Scientist: Which surface of the target, a regulatory protein, does this antibody Fv cover?

The target sequence is: METLTQIIDHIGASNVAQLCGITSRAVYKWRASNTLPRTDYTGETQYAEKLANALNNKITADDIKRLANPANP

The starting design is: VH: QVQLVQSGAEVKKPGSSVKVSCKASGGLFSNTVISWVRQAPGQGLEYLGWILPFLGLTKYNEKFKGRVTITADKSTSTAYMELSSLRSEDTAVYYCAREETVLPYSGVLDYWGQGTMVTVSS VL: DVVMTQSPLSLPVTLGQPASISCRSSQSLLNSDGNTALYWFQQRPGQSPRRLIYKASNRDSGVPDRFSGSGSGTDFTLKISRVEAEDVGVYYCMQNIQHPDTFGQGTKLEIK

Backbone model:
């Protein structure tokens, strides 16, 4: 099963925080909600792109945004 | 230290299939992408596809669409590549190689298996 | 697919002399994070490929400092400052900016 929560667990929450330049607390919120912040969907931030880069671009930022679905998995 | 050990050489008839194994040890399999690359005799390297077992993700080179299947068994830290409908031009050495997903760039294809010779002949 | 073009394809070199291998990509290998997704591999006769360089210019651990990578965008070079007998083999560049990963055709380095 592929979800943003699984991606965060795979990379490691502390590594995600460092990559994205945010607090671990914010990453734990993403993990819990299975969603990225609204700013990533508006294009103001590029967290999905940073996660894709951490996966050596094996999956795209768009794929990650689809896996992070606040309305429905 | 990371090691990738592949199954032994195979001789196959046209129209059959072959399944090559790649056992990973000395690292975290959960962080590992296993990629498959082949090399026909006297030829260059050709990418087949990859699996990220922990996320259940695979991707294939479209050139091999429908003939290649990549799977993994997390409990044994082993990846498999199966190529079906074999032809003589599929004669090659098949390599598995590792990518470490939490090491961008530096983790890309940094460890390779010893290669598995697959010979397709009548 | 991103096309990777190496030159020369055959490179006879006198021991102790420099060698230079060119790799050109059909599109920029500059990733959105500012890093370049270009790698160099060495394949000695009868062996598996071995990575030498990642991010265009970063030497792997255990790779002699006579190997260096350079370039940006679409043009890249692998240099060997003084060729040694153990450097015989085929050298490949590779990109992973865009699926599928693609390799150059290879450059066969030989001692003349």
């Amino acid at each position: 099963m592929e979800t943003l929560t699984q991606i965060i667990d795979h990379i490691g929450a502390s590594n995600v925080a460092q990559l994205c330049g945010i607090t671990s607390r914010a990453v734990y919120k993403w993990r819990a909600s299975n969603t990225l912040p609204r700013t990533d969907y508006t294009g103001e931030t590029q967290y999905a792109e940073k996660l894709a880069n951490a996966l050596n671009n094996k999956i795209t930022a768009d794929d990650i945004k689809r896996l992070a679905n606040p309305a429905n998995p | 230290q990371v090691q990738l050990v592949q199954s032994g050489a195979e001789v196959k008839k046209p129209g059959s299939s072959v399944k090559v194994s790649c056992k990973a040890s000395g690292g975290l399999f959960s962080n590992t992408v296993i990629s498959w690359v082949r090399q026909a005799p006297g030829q260059g390297l050709e990418y087949l596809g990859w699996i990220l077992p922990f996320l259940g993700l695979t991707k294939y080179n479209e050139k091999f669409k429908g003939r290649v299947t990549i799977t993994a068994d997390k409990s044994t830290s082993t990846a498999y590549m199966e190529l079906s409908s074999l032809r003589s031009e599929d004669t090659a050495v098949y390599y598995c190689a590792r990518e470490e997903t939490v090491l961008p760039y530096s983790g890309v294809l940094d460890y390779w298996g010893q290669g598995t010779m697959v010979t397709v002949s009548s | 697919d991103v096309v990777m073009t190496q030159s020369p394809l055959s490179l006879p070199v006198t021991l102790g002399q420099p060698a230079s291998i060119s790799c050109r990509s059909s599109q920029s290998l500059l990733n959105s994070d500012g890093n370049t997704a270009l790698y160099w591999f060495q394949q000695r006769p009868g062996q598996s490929p071995r990575r030498l360089i990642y991010k265009a210019s970063n030497r792997d651990s255990g790779v002699p400092d006579r190997f260096s990578g350079s370039g940006s965008g679409t043009d890249f070079t692998l240099k060997i400052s003084r060729v040694e007998a153990e450097d015989v083999g085929v050298y490949y560049c590779m990109q992973n900016i865009q699926h599928p990963d693609t390799f150059g055709q290879g450059t066969k380095l030989e001692i003349k």

Colleague: It covers two helical stretches and their neighbouring loops. Antibody residues carry H: or L: for the heavy or light chain, target residues have no prefix, and numbering is sequential along each chain. The heavy-chain loops reach Glu2, Gln6, Ile7, His10, Leu55, Asn56, Lys58 and Ile59, while the light chain meets Asn53 and Lys58. All structures and binding outcomes here are computed predictions, with no experimental measurement behind them.

Scientist: With the starting design as the reference, what do H:p.Asn31Ser, H:p.Leu103Phe and L:p.Asp101Gly do?

Colleague: Computed binding stays about level, so the reference stands. H:Ser31 only grazes His10, where asparagine rests against it, and H:Phe103 gains contact with Asn15. L:Gly101 gives up the salt bridge to Lys58, suggesting that this bridge is either dispensable or compensated for.

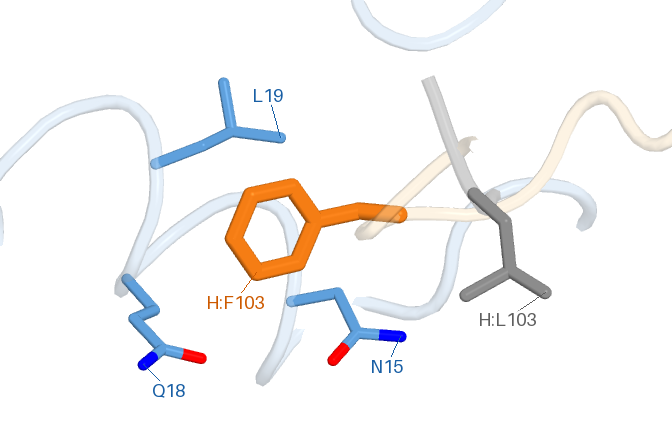
H:p.Leu103Phe is shown near Asn15, Gln18 and Leu19, with the old side chain gray, the new one orange and target residues blue. These views use one predicted model apiece and draw its polar contacts as dashes; the text counts only contacts that most of the models share.

Scientist: What about H:p.Val33Asp with H:p.Pro104Gln?

Colleague: That variant is predicted to bind more weakly, and its placement is uncertain. In the reference, H:Val33 lies against Lys58, while H:Pro104 has no steady partner. Aspartate may suit the lysine's hydrocarbon stem poorly despite the opposite charge, but either mutation could be responsible.

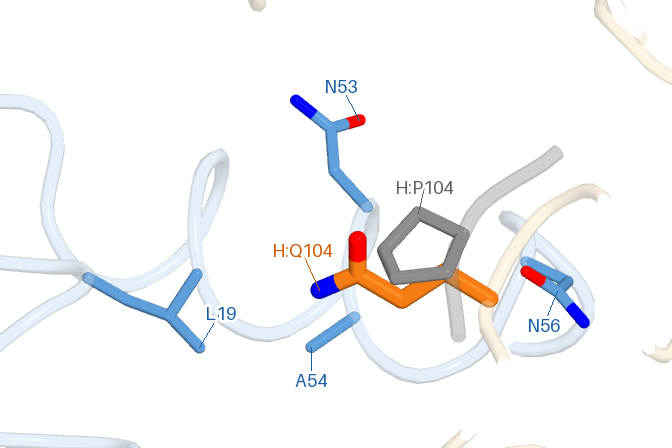
H:p.Pro104Gln is shown with target residues Leu19, Asn53, Ala54 and Asn56.

Scientist: And H:p.Phe54Tyr with H:p.Pro104Glu?

Colleague: Predicted binding is essentially unchanged, and neither is kept. Tyrosine meets His10 as phenylalanine does, and H:Glu104 merely brushes Asn56. Added contacts elsewhere, with His10 and Asn57, bring no evident benefit.

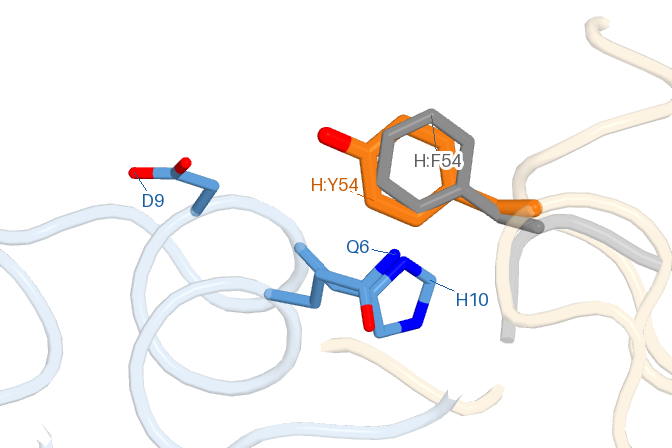
H:p.Phe54Tyr appears beside the target's Gln6, Asp9 and His10.

Scientist: The next step pairs H:p.Leu57Asn with L:p.Asn31Leu.

Colleague: Computed binding goes down. H:Leu57 normally touches Glu2 and Ile59, and L:Asn31 hydrogen bonds to Asn53. The variant has no reliable pose, but making the first site polar and the second nonpolar plausibly mismatches both.

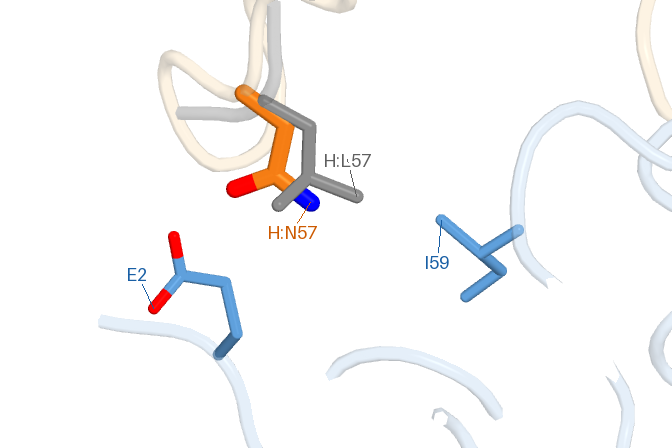
H:p.Leu57Asn is laid onto the reference pose beside the target's Glu2 and Ile59.

Scientist: How do H:p.Glu99Arg, H:p.Pro104Tyr and L:p.Ser32Thr fare?

Colleague: They make a poorer predicted binder, whose contacts cannot be trusted. Of the original residues, only H:Glu99 in CDR-H3 has a firm partner, forming a salt bridge with Lys58. Arginine would put like charges together, a likely contributor.

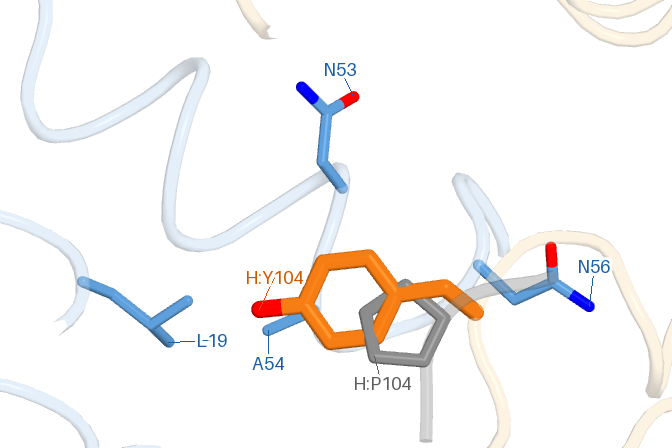
H:p.Pro104Tyr is drawn with target residues Leu19, Asn53, Ala54 and Asn56.

Scientist: What follows from H:p.Leu55Lys and L:p.Asn31Tyr?

Colleague: A large predicted loss, with no dependable pose. H:Leu55 in CDR-H2 sits against Gln6 and Ile7, where burying a charge could be costly. Tyrosine may also disrupt the hydrogen bond from L:Asn31 to Asn53.

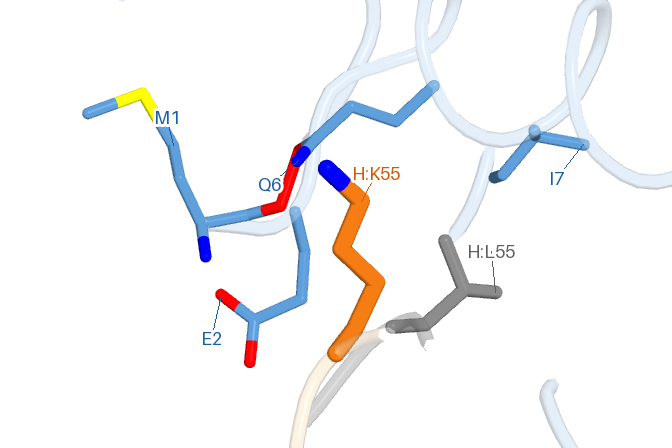
H:p.Leu55Lys is overlaid on the reference pose near the target's Met1, Glu2, Gln6 and Ile7.

Scientist: And H:p.Asn31Gly with H:p.Glu100Arg?

Colleague: Computed binding hardly moves, and the reference stays. Glycine retains little of the contact with His10. H:Arg100 keeps the hydrogen bond to Asn56, which uses the antibody's backbone and so may be indifferent to the charge reversal.

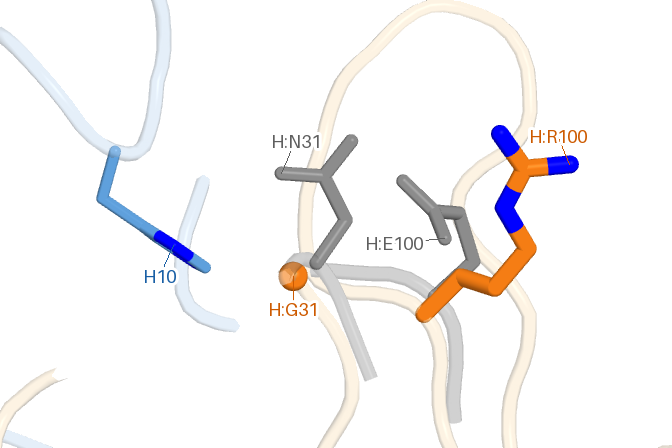
H:p.Glu100Arg and H:p.Asn31Gly are shown with the target's His10.

Scientist: What about H:p.Leu52Gln, H:p.Leu55Gln and H:p.Pro104Trp?

Colleague: Together they are predicted to destabilize the complex greatly, leaving its geometry unclear. In the reference, H:Leu52 skims His10, H:Leu55 covers Gln6 and Ile7, and H:Pro104 makes no lasting contact. Losing nonpolar surface in CDR-H2 is one plausible cause, though the bulky tryptophan could contribute.

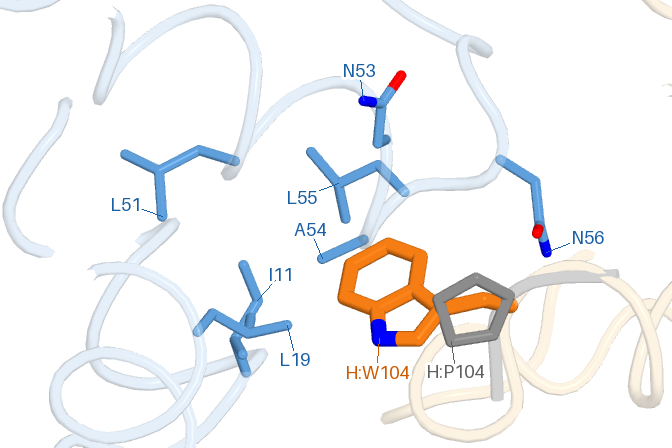
H:p.Pro104Trp is laid onto the reference pose among target residues including Ile11, Leu19, Ala54 and Asn56.

Scientist: How about H:p.Thr101Ser with H:p.Leu103Gln?

Colleague: Predicted binding is about the same, so neither carries forward. Serine preserves threonine's hydrogen bond to His10, while leaning on His10 instead of the target's Leu55. Glutamine replaces a largely unengaged leucine and hydrogen bonds to Asn53, Ala54 and Asn56. Those bonds may only repay the cost of removing water from polar groups.

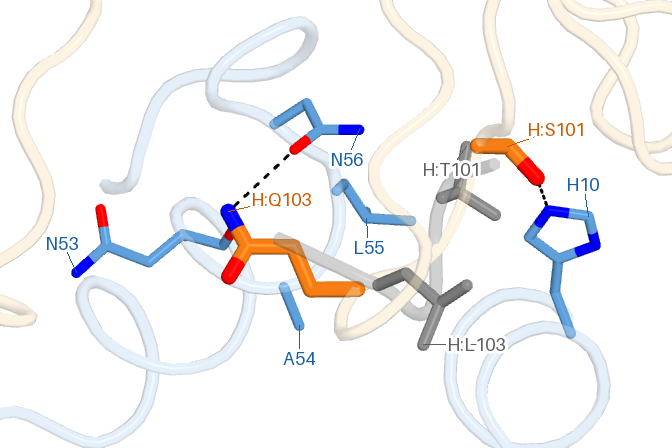
H:p.Thr101Ser and H:p.Leu103Gln appear with the target's His10 and Asn53 through Asn56.

Scientist: And H:p.Phe54Val with H:p.Leu55Val?

Colleague: There is no clear predicted gain or loss, and the reference holds. H:Val54 still meets His10, and H:Val55 keeps Gln6 while losing Ile7. Smaller nonpolar side chains seem acceptable here.

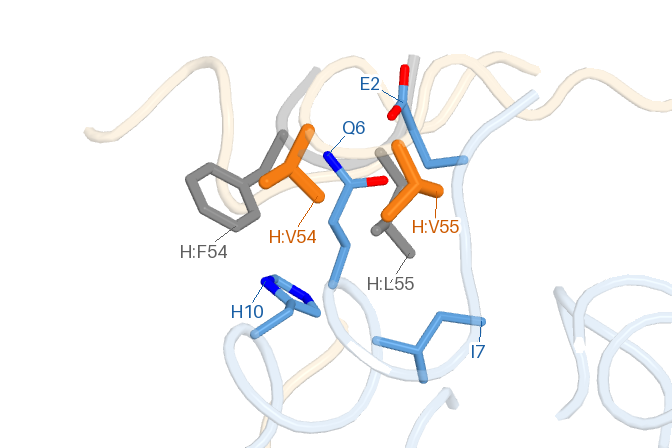
H:p.Leu55Val and H:p.Phe54Val are drawn with target residues Glu2, Gln6, Ile7 and His10.

Scientist: What do H:p.Asn31Lys and H:p.Phe54Asn do?

Colleague: This variant is predicted to bind more tightly and becomes the reference. Both old residues simply rest against His10. Now H:Lys31 hydrogen bonds to its backbone, and H:Asn54 hydrogen bonds to the histidine while staying packed against it. Polar pairing there apparently outweighs losing the H:Glu100 bond to Asn56 and the L:Asp101 bridge to Lys58, though neither mutation can take sole credit.

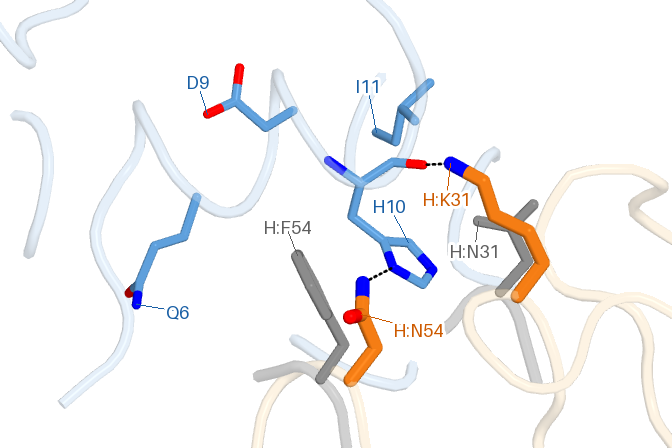
H:p.Phe54Asn and H:p.Asn31Lys are shown with the target's Gln6, Asp9, His10 and Ile11.

Scientist: From there, what about H:p.Leu57Phe with H:p.Tyr105Phe?

Colleague: Computed binding goes up, making this the new reference. H:Phe57 keeps Glu2 and Ile59 and also reaches Leu67. Where tyrosine scarcely meets Asn56, H:Phe105 lies against Asn53, Asn56 and Asn57 and bonds to Asn56 through its backbone. Elsewhere, H:Tyr47 bonds to Lys58 and H:Lys59 forms a salt bridge with Asp63. A closer fit from either mutation could explain the result.

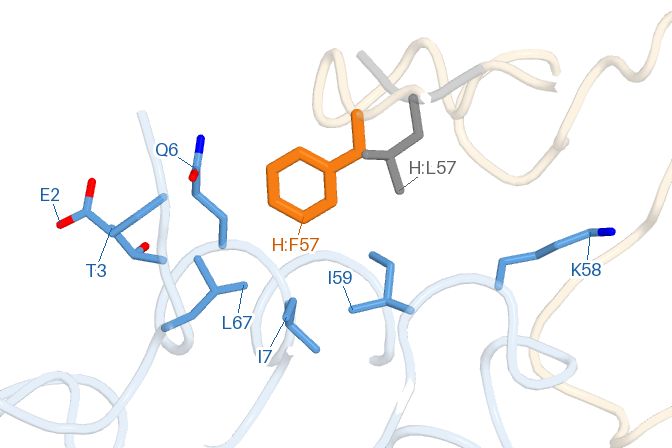
H:p.Leu57Phe appears among target residues including Glu2, Ile59 and Leu67.

Scientist: The next step combines H:p.Leu55Asn, H:p.Glu99Arg and L:p.Asp101Glu.

Colleague: It is a far poorer predicted binder, with a different pose. H:Asn55 leaves Gln6 and Ile7 and only grazes Thr3 and Leu67. H:Glu99 and L:Asp101 both bridge to Lys58 in the current reference, but neither replacement holds a steady contact. Lost packing and lost charge pairing may both matter.

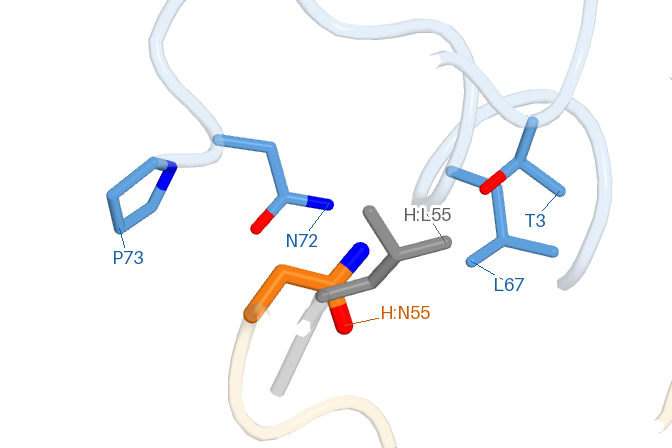
H:p.Leu55Asn is shown with the reference binder laid onto the new pose, near the target's Thr3, Leu67, Asn72 and Pro73.

Scientist: And H:p.Phe57Leu, H:p.Glu100Ile and H:p.Val102Gly?

Colleague: They are predicted to stabilize the complex, and all enter the reference. The pose shifts, and the restored H:Leu57 keeps Glu2 and Ile59 but releases Leu67. H:Ile100 retains the backbone bond to Asn56, while H:Gly102 keeps valine's backbone pairing with Ala54 and adds a bond to Asn56. The H:Tyr47 and H:Lys59 interactions disappear. Glycine's flexibility may help CDR-H3 settle, but its effect is not isolated.

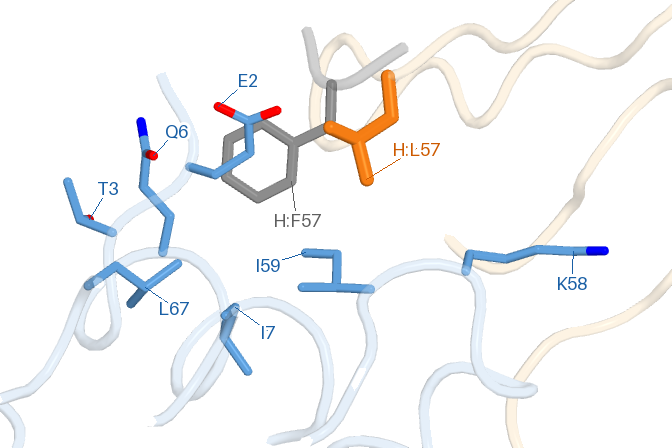
H:p.Phe57Leu is drawn with target residues including Glu2, Ile59 and Leu67.

Scientist: What happens with H:p.Lys31Asp and H:p.Val33Trp?

Colleague: Computed binding drops sharply, so neither is kept. H:Asp31 loses the bond to the His10 backbone, probably because aspartate cannot donate a hydrogen bond as lysine does. H:Trp33 keeps valine's contact with Lys58 and adds Ile59, although its bulk could carry a cost.

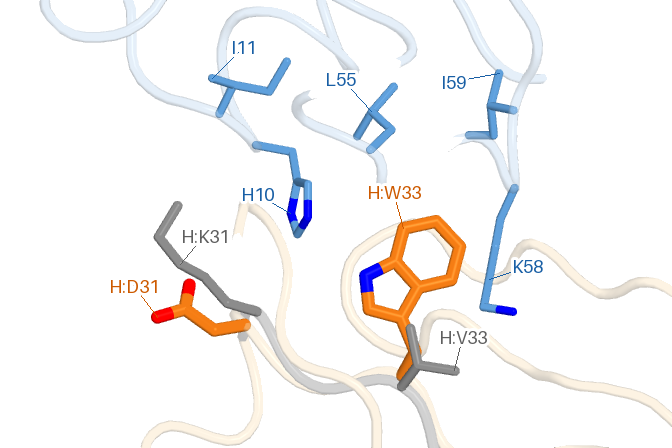
H:p.Val33Trp and H:p.Lys31Asp appear with the target's His10, Ile11, Leu55, Lys58 and Ile59.

Scientist: How about H:p.Lys31Leu, H:p.Leu52Pro and H:p.Thr101Ser?

Colleague: That variant is predicted to bind much more weakly. H:Leu31 lacks lysine's bond to His10. H:Pro52 and H:Ser101 still engage that histidine, but the pose shifts, H:Asn54 lets go of it, and H:Val33 leaves Lys58. Since the serine is tolerated in an earlier step, the other mutations are the likelier causes, with proline perhaps distorting CDR-H2.

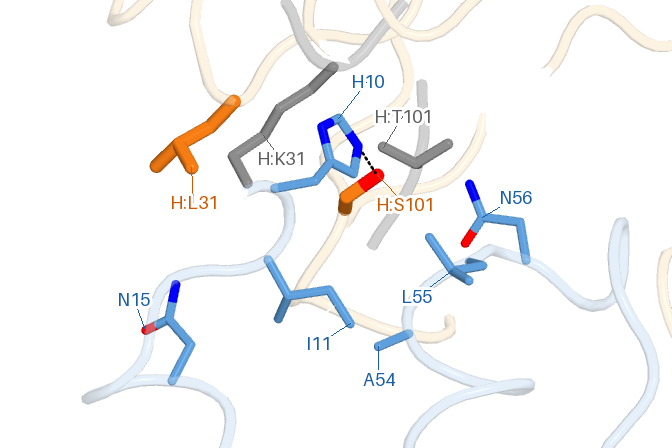
H:p.Thr101Ser and H:p.Lys31Leu are shown with target residues including His10, Ile11, Asn15 and Leu55.

Scientist: And H:p.Leu52Asn with L:p.Asp33Ser?

Colleague: The predicted loss is large. Leucine sits snugly against His10, whereas H:Asn52 hardly reaches it. L:Ser33 turns a glancing contact with Asn53 into a hydrogen bond, but H:Val33 loses Lys58, and H:Gly102 and H:Pro104 lose Asn56. H:Leu52 may therefore help seat the wider interface.

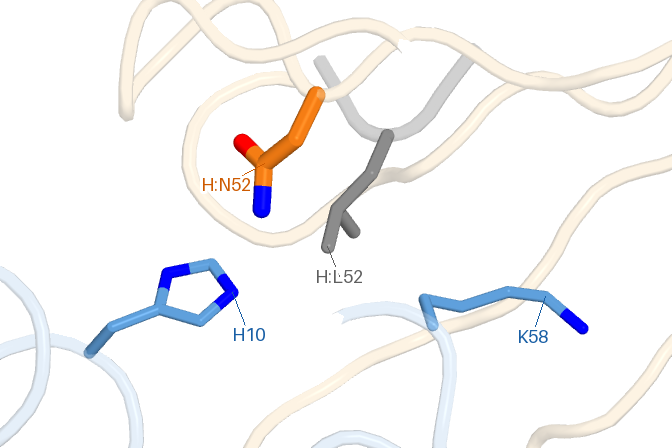
H:p.Leu52Asn appears beside the target's His10 and Lys58.

Scientist: Which design is best overall?

Colleague: The current reference, a far better predicted binder than the start, though its modelled interface is only moderately certain. It carries H:p.Asn31Lys, H:p.Phe54Asn, H:p.Glu100Ile, H:p.Val102Gly and H:p.Tyr105Phe.

Its sequence is: VH: QVQLVQSGAEVKKPGSSVKVSCKASGGLFSKTVISWVRQAPGQGLEYLGWILPNLGLTKYNEKFKGRVTITADKSTSTAYMELSSLRSEDTAVYYCAREITGLPFSGVLDYWGQGTMVTVSS VL: DVVMTQSPLSLPVTLGQPASISCRSSQSLLNSDGNTALYWFQQRPGQSPRRLIYKASNRDSGVPDRFSGSGSGTDFTLKISRVEAEDVGVYYCMQNIQHPDTFGQGTKLEIK

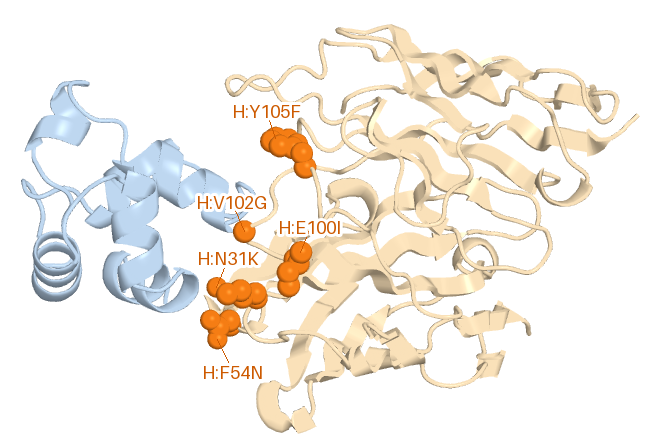
The whole final complex has the target in pale blue, the binder in pale orange and side chains that differ from the start as orange spheres.

Scientist: So what does this target want from a binder?

Colleague: The predictions favor surrounding His10 with hydrogen-bonding side chains, namely H:Lys31, H:Asn54 and H:Thr101, supported by nonpolar H:Leu52. They favor nonpolar residues at H:55, against the first helix, and at H:57, beside Glu2 and Ile59. Lys58 is served by acidic H:Glu99, with H:Val33 and H:Trp50 alongside. Ala54 and Asn56 pair mainly with the CDR-H3 backbone, where H:100 accepts varied side chains and glycine fits at H:102.

Because the mutations come in groups, the warnings are inferences: avoid polar or charged replacements for the CDR-H2 leucines, proline at H:52, positive charge at H:99, aspartate or tryptophan at H:33, and removal of the hydrogen bond donor from H:Lys31.